User: The target is a nuclear transport factor 2 family protein from Burkholderiales.

Target sequence: MDALHALIDRYCQGWSDPDADTRARLLREVLTPDATYADPHTPAALPVDALIGHIAAVMARFPGAQVRRTSRVDVHHDAARFHWQVALAGGGTLPESVDFIDLEPGHGRIRRIVGFFGPIDPRGAVSLL

Starting binder: MVTKEELENYLENMIRYFEAKKKDLSAEPPSEMTPAQKADRKMAISFFEWMLEWYEEKKKQLQ

Co-folded model of the target and the binder:
């Protein structure tokens, strides 16, 4: 596994670490200063400081939960995507979700994250041939 | 720009998905679970309710 996978795994640790100061430090390391985050529950795209607060609120609802990457990271140009899921303290898991990200040139940090909860629905798929 | 129909279809699909997840999990008998498994079940049900609340609210806003 390469630097991009390590970057995404550190991002997931920025959600999961029980220490709020550690989460904030990790997120500021992996995100550009102008990075934004959105998922269906955010009212708008969040800048980094708002994302840190959002994570604290979410993780307070789900103590002991951990966000884990559950797929390889697909990448082309400066765009990437990966699956993730929440692992619960008792050994359970929540359904997989997907994030799409934009990377800065050189791929050292993330500039944009857009997440969708749950799997991509295969119903309504069209035949390619 | 997403059409109202496209957004409604997405919201309804997500509601259906998370309702099914919640229903399946709720059908598991809690008396056969360890304390850790019961806590996970409660947390997972709470997560599904949180998803449903958001999607239902968005669906109402389309009215």
């Amino acid at each position: 596994m390469d630097a991009l996978h390590a970057l995404i795994d550190r991002y997931c640790q920025g959600w999961s670490d029980p220490d709020a100061d550690t989460r904030a430090r990790l997120l500021r390391e992996v995100l550009t200063p102008d990075a934004t985050y959105a998922d269906p529950h955010t009212p708008a795209a969040l800048p980094v400081d708002a994302l840190i607060g959002h994570i604290a609120a979410v993780m307070a609802r789900f103590p002991g939960a951990q966000v884990r990457r559950t797929s390889r990271v697909d990448v082309h140009h400066d765009a990437a995507r990966f699956h993730w899921q929440v692992a619960l303290a008792g050994g359970g898991t929540l359904p997989e979700s997907v994030d799409f990200i934009d990377l800065e040139p050189g791929h050292g940090r993330i500039r944009r994250i857009v997440g969708f909860f749950g799997p991509i629905d295969p119903r309504g798929a069209v035949s390619l041939l | 720009m997403v059409t109202k129909e496209e957004l409604e279809n997405y919201l309804e699909n997500m509601i259906r998905y998370f309702e099914a997840k919640k229903k399946d999990l709720s059908a598991e008998p809690p008396s056969e679970m360890t304390p850790a498994q019961k806590a996970d079940r409660k947390m997972a049900i709470s997560f599904f309710e949180w998803m449903l609340e958001w999607y239902e609210e968005k669906k109402k806003q389309l009215q």

All structures and changes in binding here are predictions, not measurements.

The first trial changes binder phenylalanine 18 to asparagine and aspartate 40 to serine. What happens?

Advisor: Phe18 rests on target Phe117, while Asp40 touches target Leu88 and Gly90 and hydrogen-bonds to the backbone of Gly90, Gly91 and Gly92. The pair is expected to hurt badly, so the starting binder remains the reference, the best design so far. No reliable bound arrangement emerges, and either loss could be responsible.

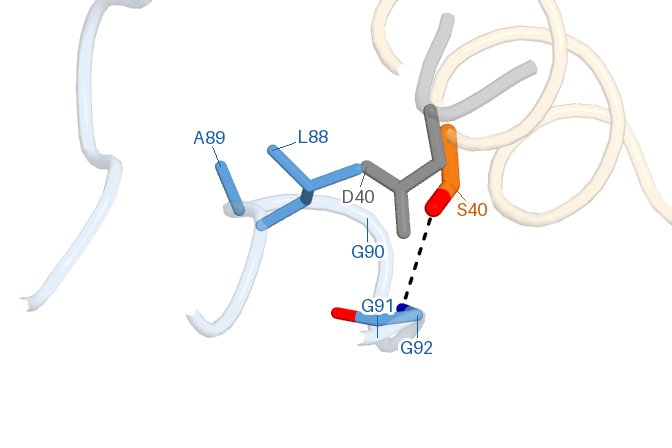
Aspartate 40 to serine beside target Leu88 to Gly92, with the old side chain gray, the new orange and target residues blue. These views use one predicted model apiece and draw its polar contacts as dashes; a bond that most other predictions lack is treated as absent in the text.

User: What about phenylalanine 18 to tryptophan, at that contact with target Phe117?

Advisor: Binding is expected to stay about the same, and the reference stands. Trp18 keeps that contact and adds target Pro95 and Gly118, but binder Asn13 loses its hydrogen bond to target Arg123, perhaps offsetting the gain.

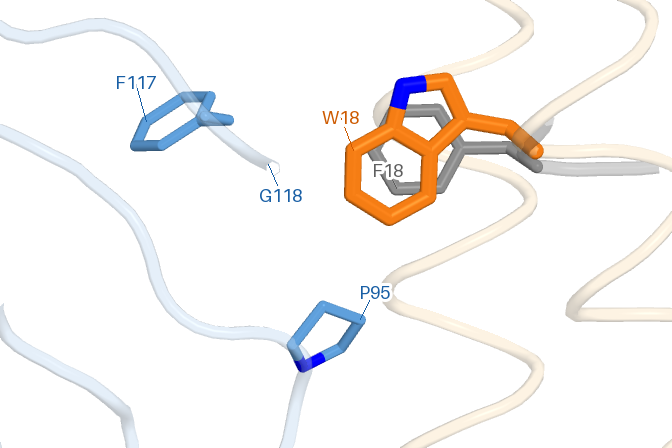
Phenylalanine 18 to tryptophan, with target Pro95, Phe117 and Gly118.

User: And tyrosine 10 to methionine with tyrosine 17 to isoleucine?

Advisor: Binder Tyr10 grazes target Pro40 and Phe116, and Tyr17 lies against target Pro95 and Pro119. This trial is expected to hurt and is dropped. Neither new residue holds a steady contact, although binder Arg16 gains a salt bridge to target Asp121. Aromatic rings stack well on prolines, so losing Tyr17 is a plausible cause, though not isolated here.

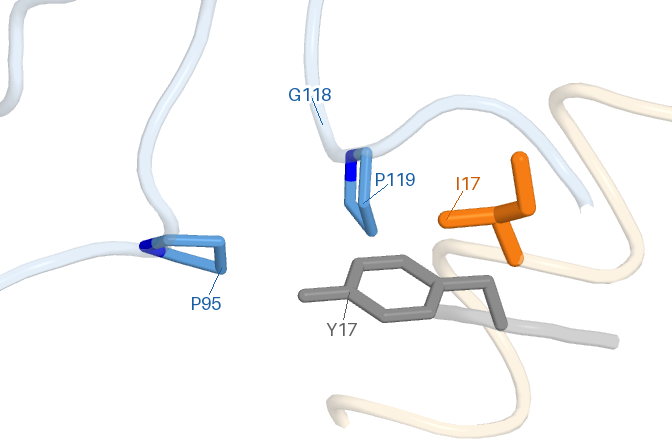
Tyrosine 17 to isoleucine, with target Pro95, Gly118 and Pro119.

User: How does tyrosine 17 to histidine fare against those two target prolines?

Advisor: It is expected to hurt, so Tyr17 stays. Histidine reaches only target Pro119, and the bond from binder Asn13 to target Arg123 disappears. Spanning both prolines seems to take a larger ring.

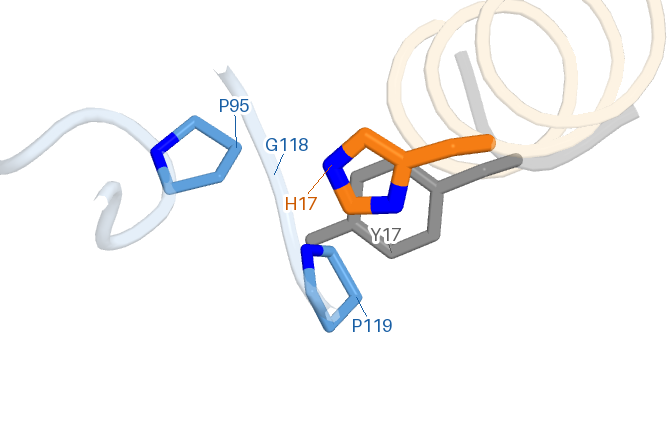
Tyrosine 17 to histidine, with target Pro95, Gly118 and Pro119.

User: What does aspartate 40 to methionine do?

Advisor: Binder Asp40 hydrogen-bonds to the target's three-glycine loop, and this replacement is expected to hurt severely, leaving the reference in place. The binder cannot be placed with confidence. Methionine probably cannot substitute for a carboxylate, which can accept several hydrogen bonds from backbone amides.

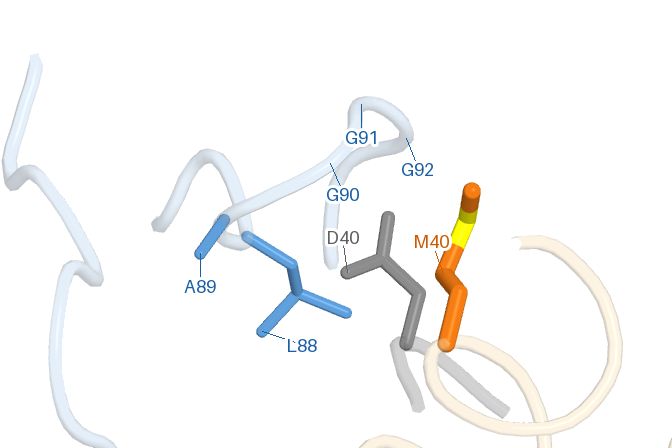
Aspartate 40 to methionine, with target Leu88 to Gly92.

User: And aspartate 40 to phenylalanine, facing the same loop?

Advisor: That is also expected to hurt severely and is discarded. Again there is no trustworthy complex to inspect. The ring offers no comparable hydrogen bonds, suggesting that hydrophobic bulk cannot replace this polar anchor.

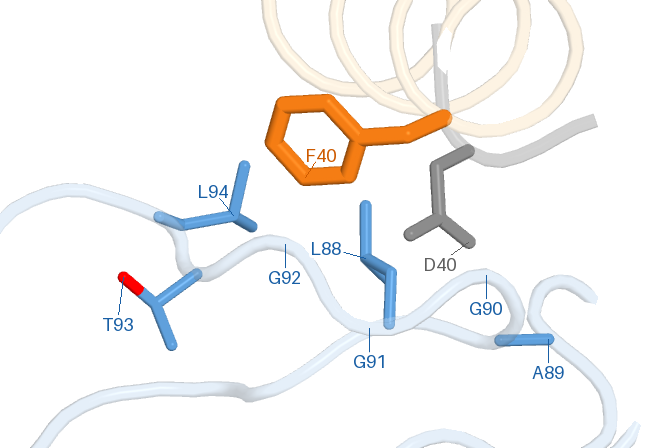
Aspartate 40 to phenylalanine, with target Leu88 to Leu94.

User: What about asparagine 13 to phenylalanine with phenylalanine 18 to tryptophan?

Advisor: Binder Asn13 hydrogen-bonds to target Arg123, and Phe18 meets target Phe117. Together the replacements are expected to help, and both enter the new reference. Phe13 lies along target Pro119, Ile120, Asp121 and Pro122, while Trp18 touches target Pro95 and Phe117. Since Trp18 alone makes little difference, Phe13 likely supplies the gain by covering more of this loop.

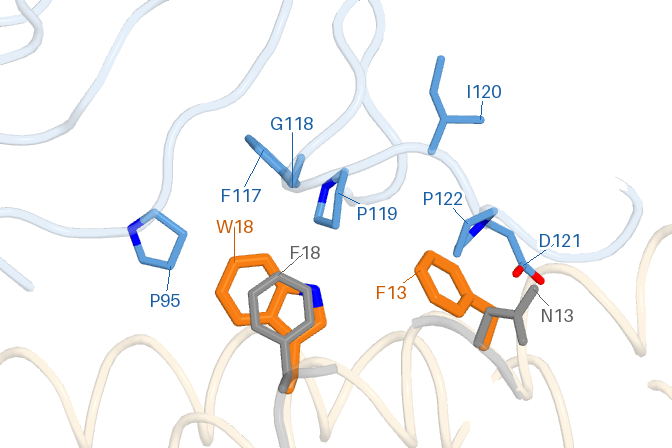
Asparagine 13 to phenylalanine and phenylalanine 18 to tryptophan, with target Pro95 and Phe117 to Pro122.

User: How about phenylalanine 47 to tyrosine?

Advisor: Binder Phe47 sits against target Phe62 and Leu94. Little change is expected, so the reference holds. Tyrosine keeps both contacts and adds target Val86, which suggests that the shared ring does the work.

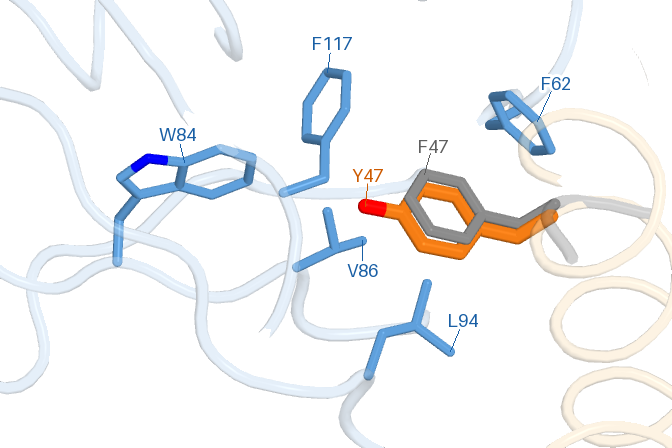
Phenylalanine 47 to tyrosine, with target Phe62, Val86 and Leu94.

User: What follows from phenylalanine 48 to valine with tryptophan 50 to phenylalanine?

Advisor: In the reference, Phe48 covers target Leu94 and Pro95, and Trp50 meets target His41, Val58, Arg61 and Phe62. The combination is expected to hurt greatly and is not kept. Phe50 retains those partners, whereas Val48 has no lasting contact. Valine may be too short, though the smaller ring at 50 could also contribute.

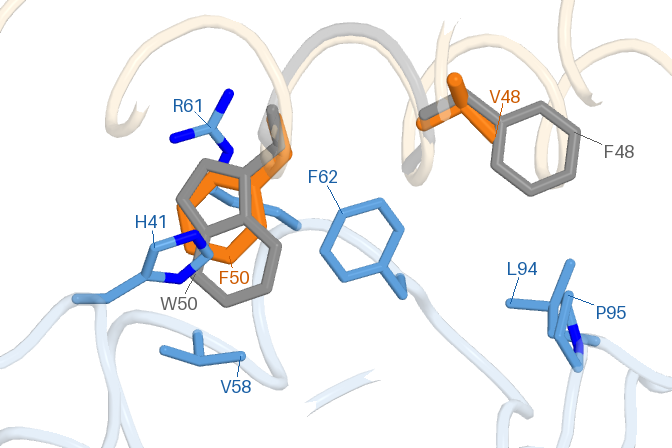
Phenylalanine 48 to valine and tryptophan 50 to phenylalanine, with target His41, Val58, Arg61, Phe62, Leu94 and Pro95.

User: And aspartate 40 to glutamate with phenylalanine 48 to isoleucine?

Advisor: Binder Asp40 holds the target's glycine loop, and Phe48 covers target Leu94 and Pro95. This pair is expected to hurt greatly too, so neither carries forward. Glu40 preserves the loop contacts, but Ile48 only brushes Leu94. That again points to the missing ring at 48, although fitting the longer glutamate may have its own cost.

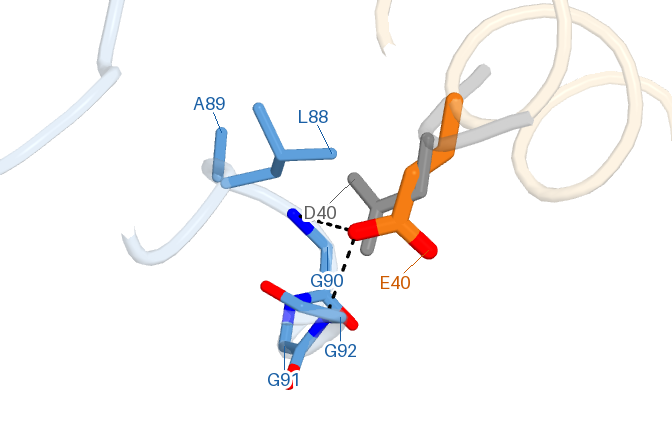
Aspartate 40 to glutamate, with target Leu88 to Gly92.

User: What about alanine 36 to glutamate?

Advisor: Binder Ala36 only skims target Gly90. No real change is expected, and alanine stays. Glutamate makes the same faint contact, probably because this position lies at the rim of the interface.

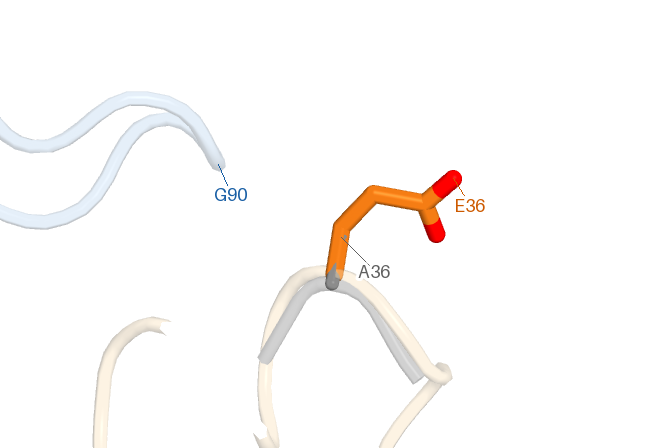
Alanine 36 to glutamate, with target Gly90.

User: How do methionine 14 to isoleucine and tryptophan 50 to tyrosine fare together?

Advisor: Binder Met14 lightly touches target Phe117 and Pro119, while Trp50 contacts target His41, Val58, Arg61 and Phe62. The trial is expected to hurt, leaving the reference unchanged. Ile14 remains marginal, and Tyr50 no longer reaches Val58. Tryptophan's broader ring may fill this patch better, but the two effects are not separated.

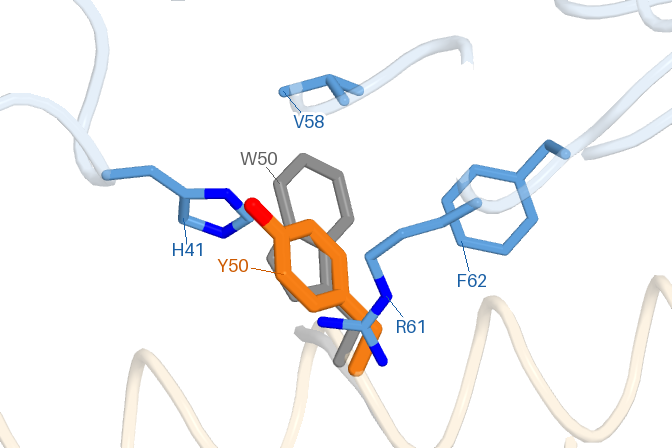
Tryptophan 50 to tyrosine, with target His41, Val58, Arg61 and Phe62.

User: And methionine 43 to leucine with phenylalanine 47 to tyrosine?

Advisor: Binder Met43 nestles against target Phe62, Pro63 and Leu88, and Phe47 against target Phe62 and Leu94. Predicted binding is much the same, so neither is adopted. Leu43 keeps methionine's partners and Tyr47 again adds target Val86. Both positions appear to tolerate a similar side chain.

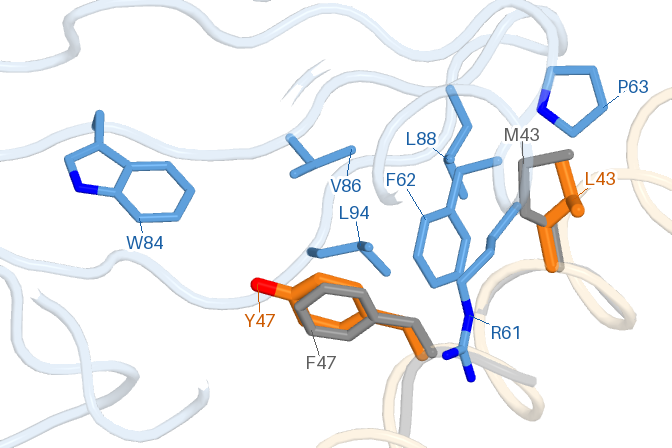
Methionine 43 to leucine and phenylalanine 47 to tyrosine, with target Phe62, Pro63, Val86, Leu88 and Leu94.

User: What does tyrosine 55 to lysine do?

Advisor: Binder Tyr55 leans on target Pro40. The replacement is expected to hurt and is set aside. Lys55 finds no steady partner. Binder Tyr10 and Met14 gain contacts, but Phe13 loses target Ile120 and Pro122, and binder Met51 loses target His41. The tyrosine may help seat the whole binder.

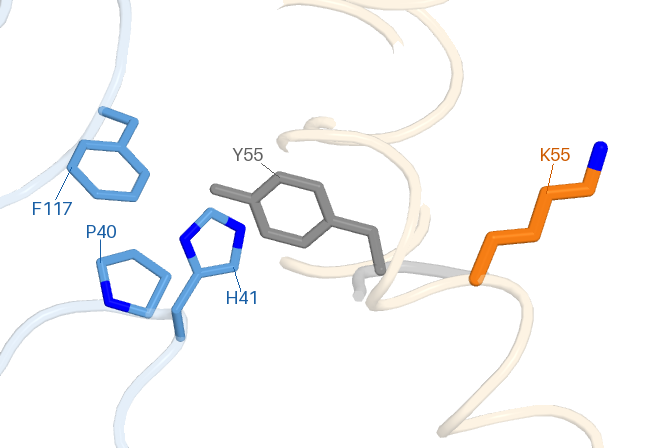
Tyrosine 55 to lysine, with target Pro40, His41 and Phe117.

User: What about arginine 16 to valine?

Advisor: Binder Arg16 lies near another positive charge, target Arg123. The effect is expected to be neutral, so the reference stands. Valine makes no consistent contact, and any repulsion it removes is probably weak.

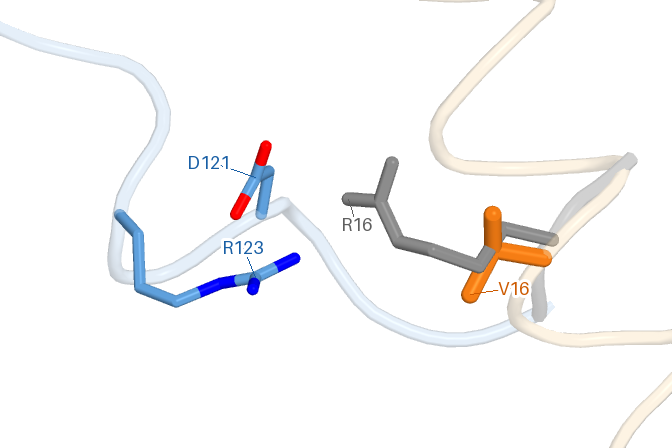
Arginine 16 to valine, with target Asp121 and Arg123.

User: And phenylalanine 13 to tyrosine?

Advisor: Binder Phe13 runs along target Pro119 to Pro122. Binding is expected to hold level, and phenylalanine remains. Tyrosine loses Pro119 but keeps the rest of that stretch, so either ring seems to serve.

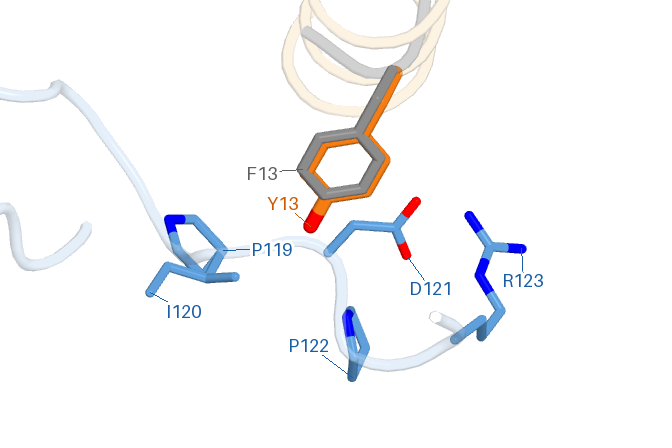
Phenylalanine 13 to tyrosine, with target Pro119 to Arg123.

User: How about arginine 16 to lysine, near target Arg123?

Advisor: No appreciable change is expected, and the reference keeps arginine. Lysine retains the charge without steadily touching the target. Taken with valine, this suggests that charge matters little here.

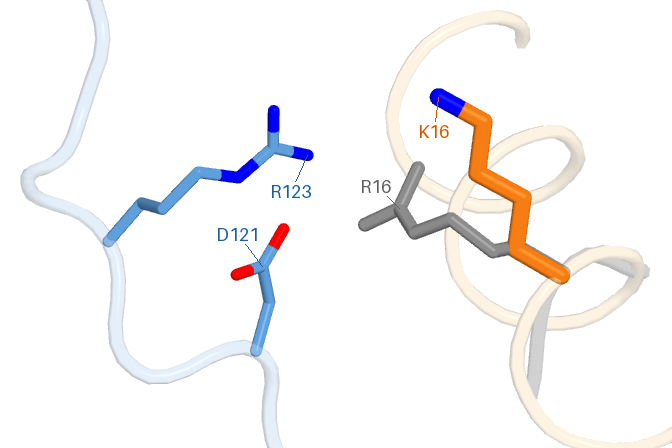
Arginine 16 to lysine, with target Asp121 and Arg123.

User: What happens with tryptophan 54 to valine?

Advisor: Binder Trp54 touches target Pro40 and His41 and hydrogen-bonds to the Pro40 backbone. The replacement is expected to help and joins the reference. Val54 gives up that bond but keeps both neighbors, while binder Trp50 gains hydrogen bonds to target His41 and binder Lys58 reaches target Pro40. The smaller side chain may let the helix settle more snugly against this loop.

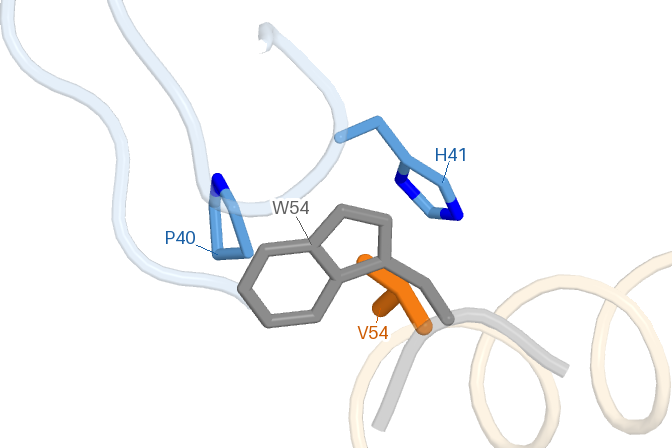
Tryptophan 54 to valine, with target Pro40 and His41.

User: Which design is best overall, and what does this target want?

Advisor: The best carries asparagine 13 to phenylalanine, phenylalanine 18 to tryptophan and tryptophan 54 to valine. It is predicted to bind far better than the start, with a confidently modelled interface.

Final binder: MVTKEELENYLEFMIRYWEAKKKDLSAEPPSEMTPAQKADRKMAISFFEWMLEVYEEKKKQLQ

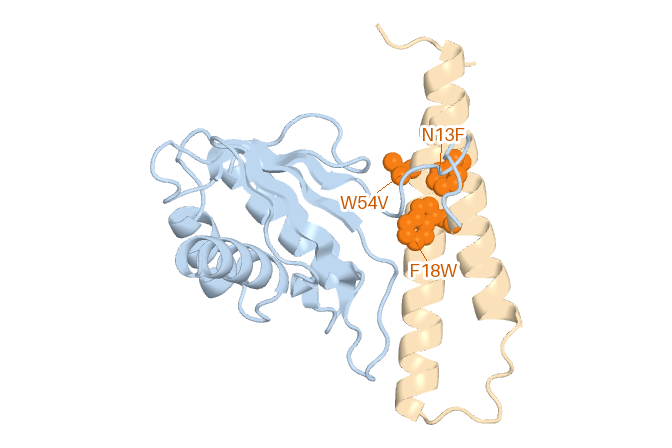
The final complex, with the target pale blue, the binder pale orange and side chains that differ from the start as orange spheres.

On the binder's first helix, the predictions favor aromatic rings against the target's proline-bearing loops: phenylalanine or tyrosine at 13, tyrosine at 17, and phenylalanine or tryptophan at 18.

On the second helix, they favor Asp40 as a polar anchor for the backbone of target Gly90 to Gly92. Methionine or leucine at 43 and phenylalanine or tyrosine at 47 suit the hydrophobic patch around target Phe62. Binder Phe48 and Trp50 look worth keeping, though that evidence comes from paired replacements. Beside target Pro40, valine is preferred to tryptophan at 54, with tyrosine at 55. The final model also has binder Met51 against target His41 and Phe117, and a salt bridge from binder Glu53 to target Arg61, but neither position is tested.

The predictions argue against hydrophobic replacements at 40, smaller side chains at 17 and probably 48 and 50, and lysine at 55. The replacements tried at 16 and 36 make little difference.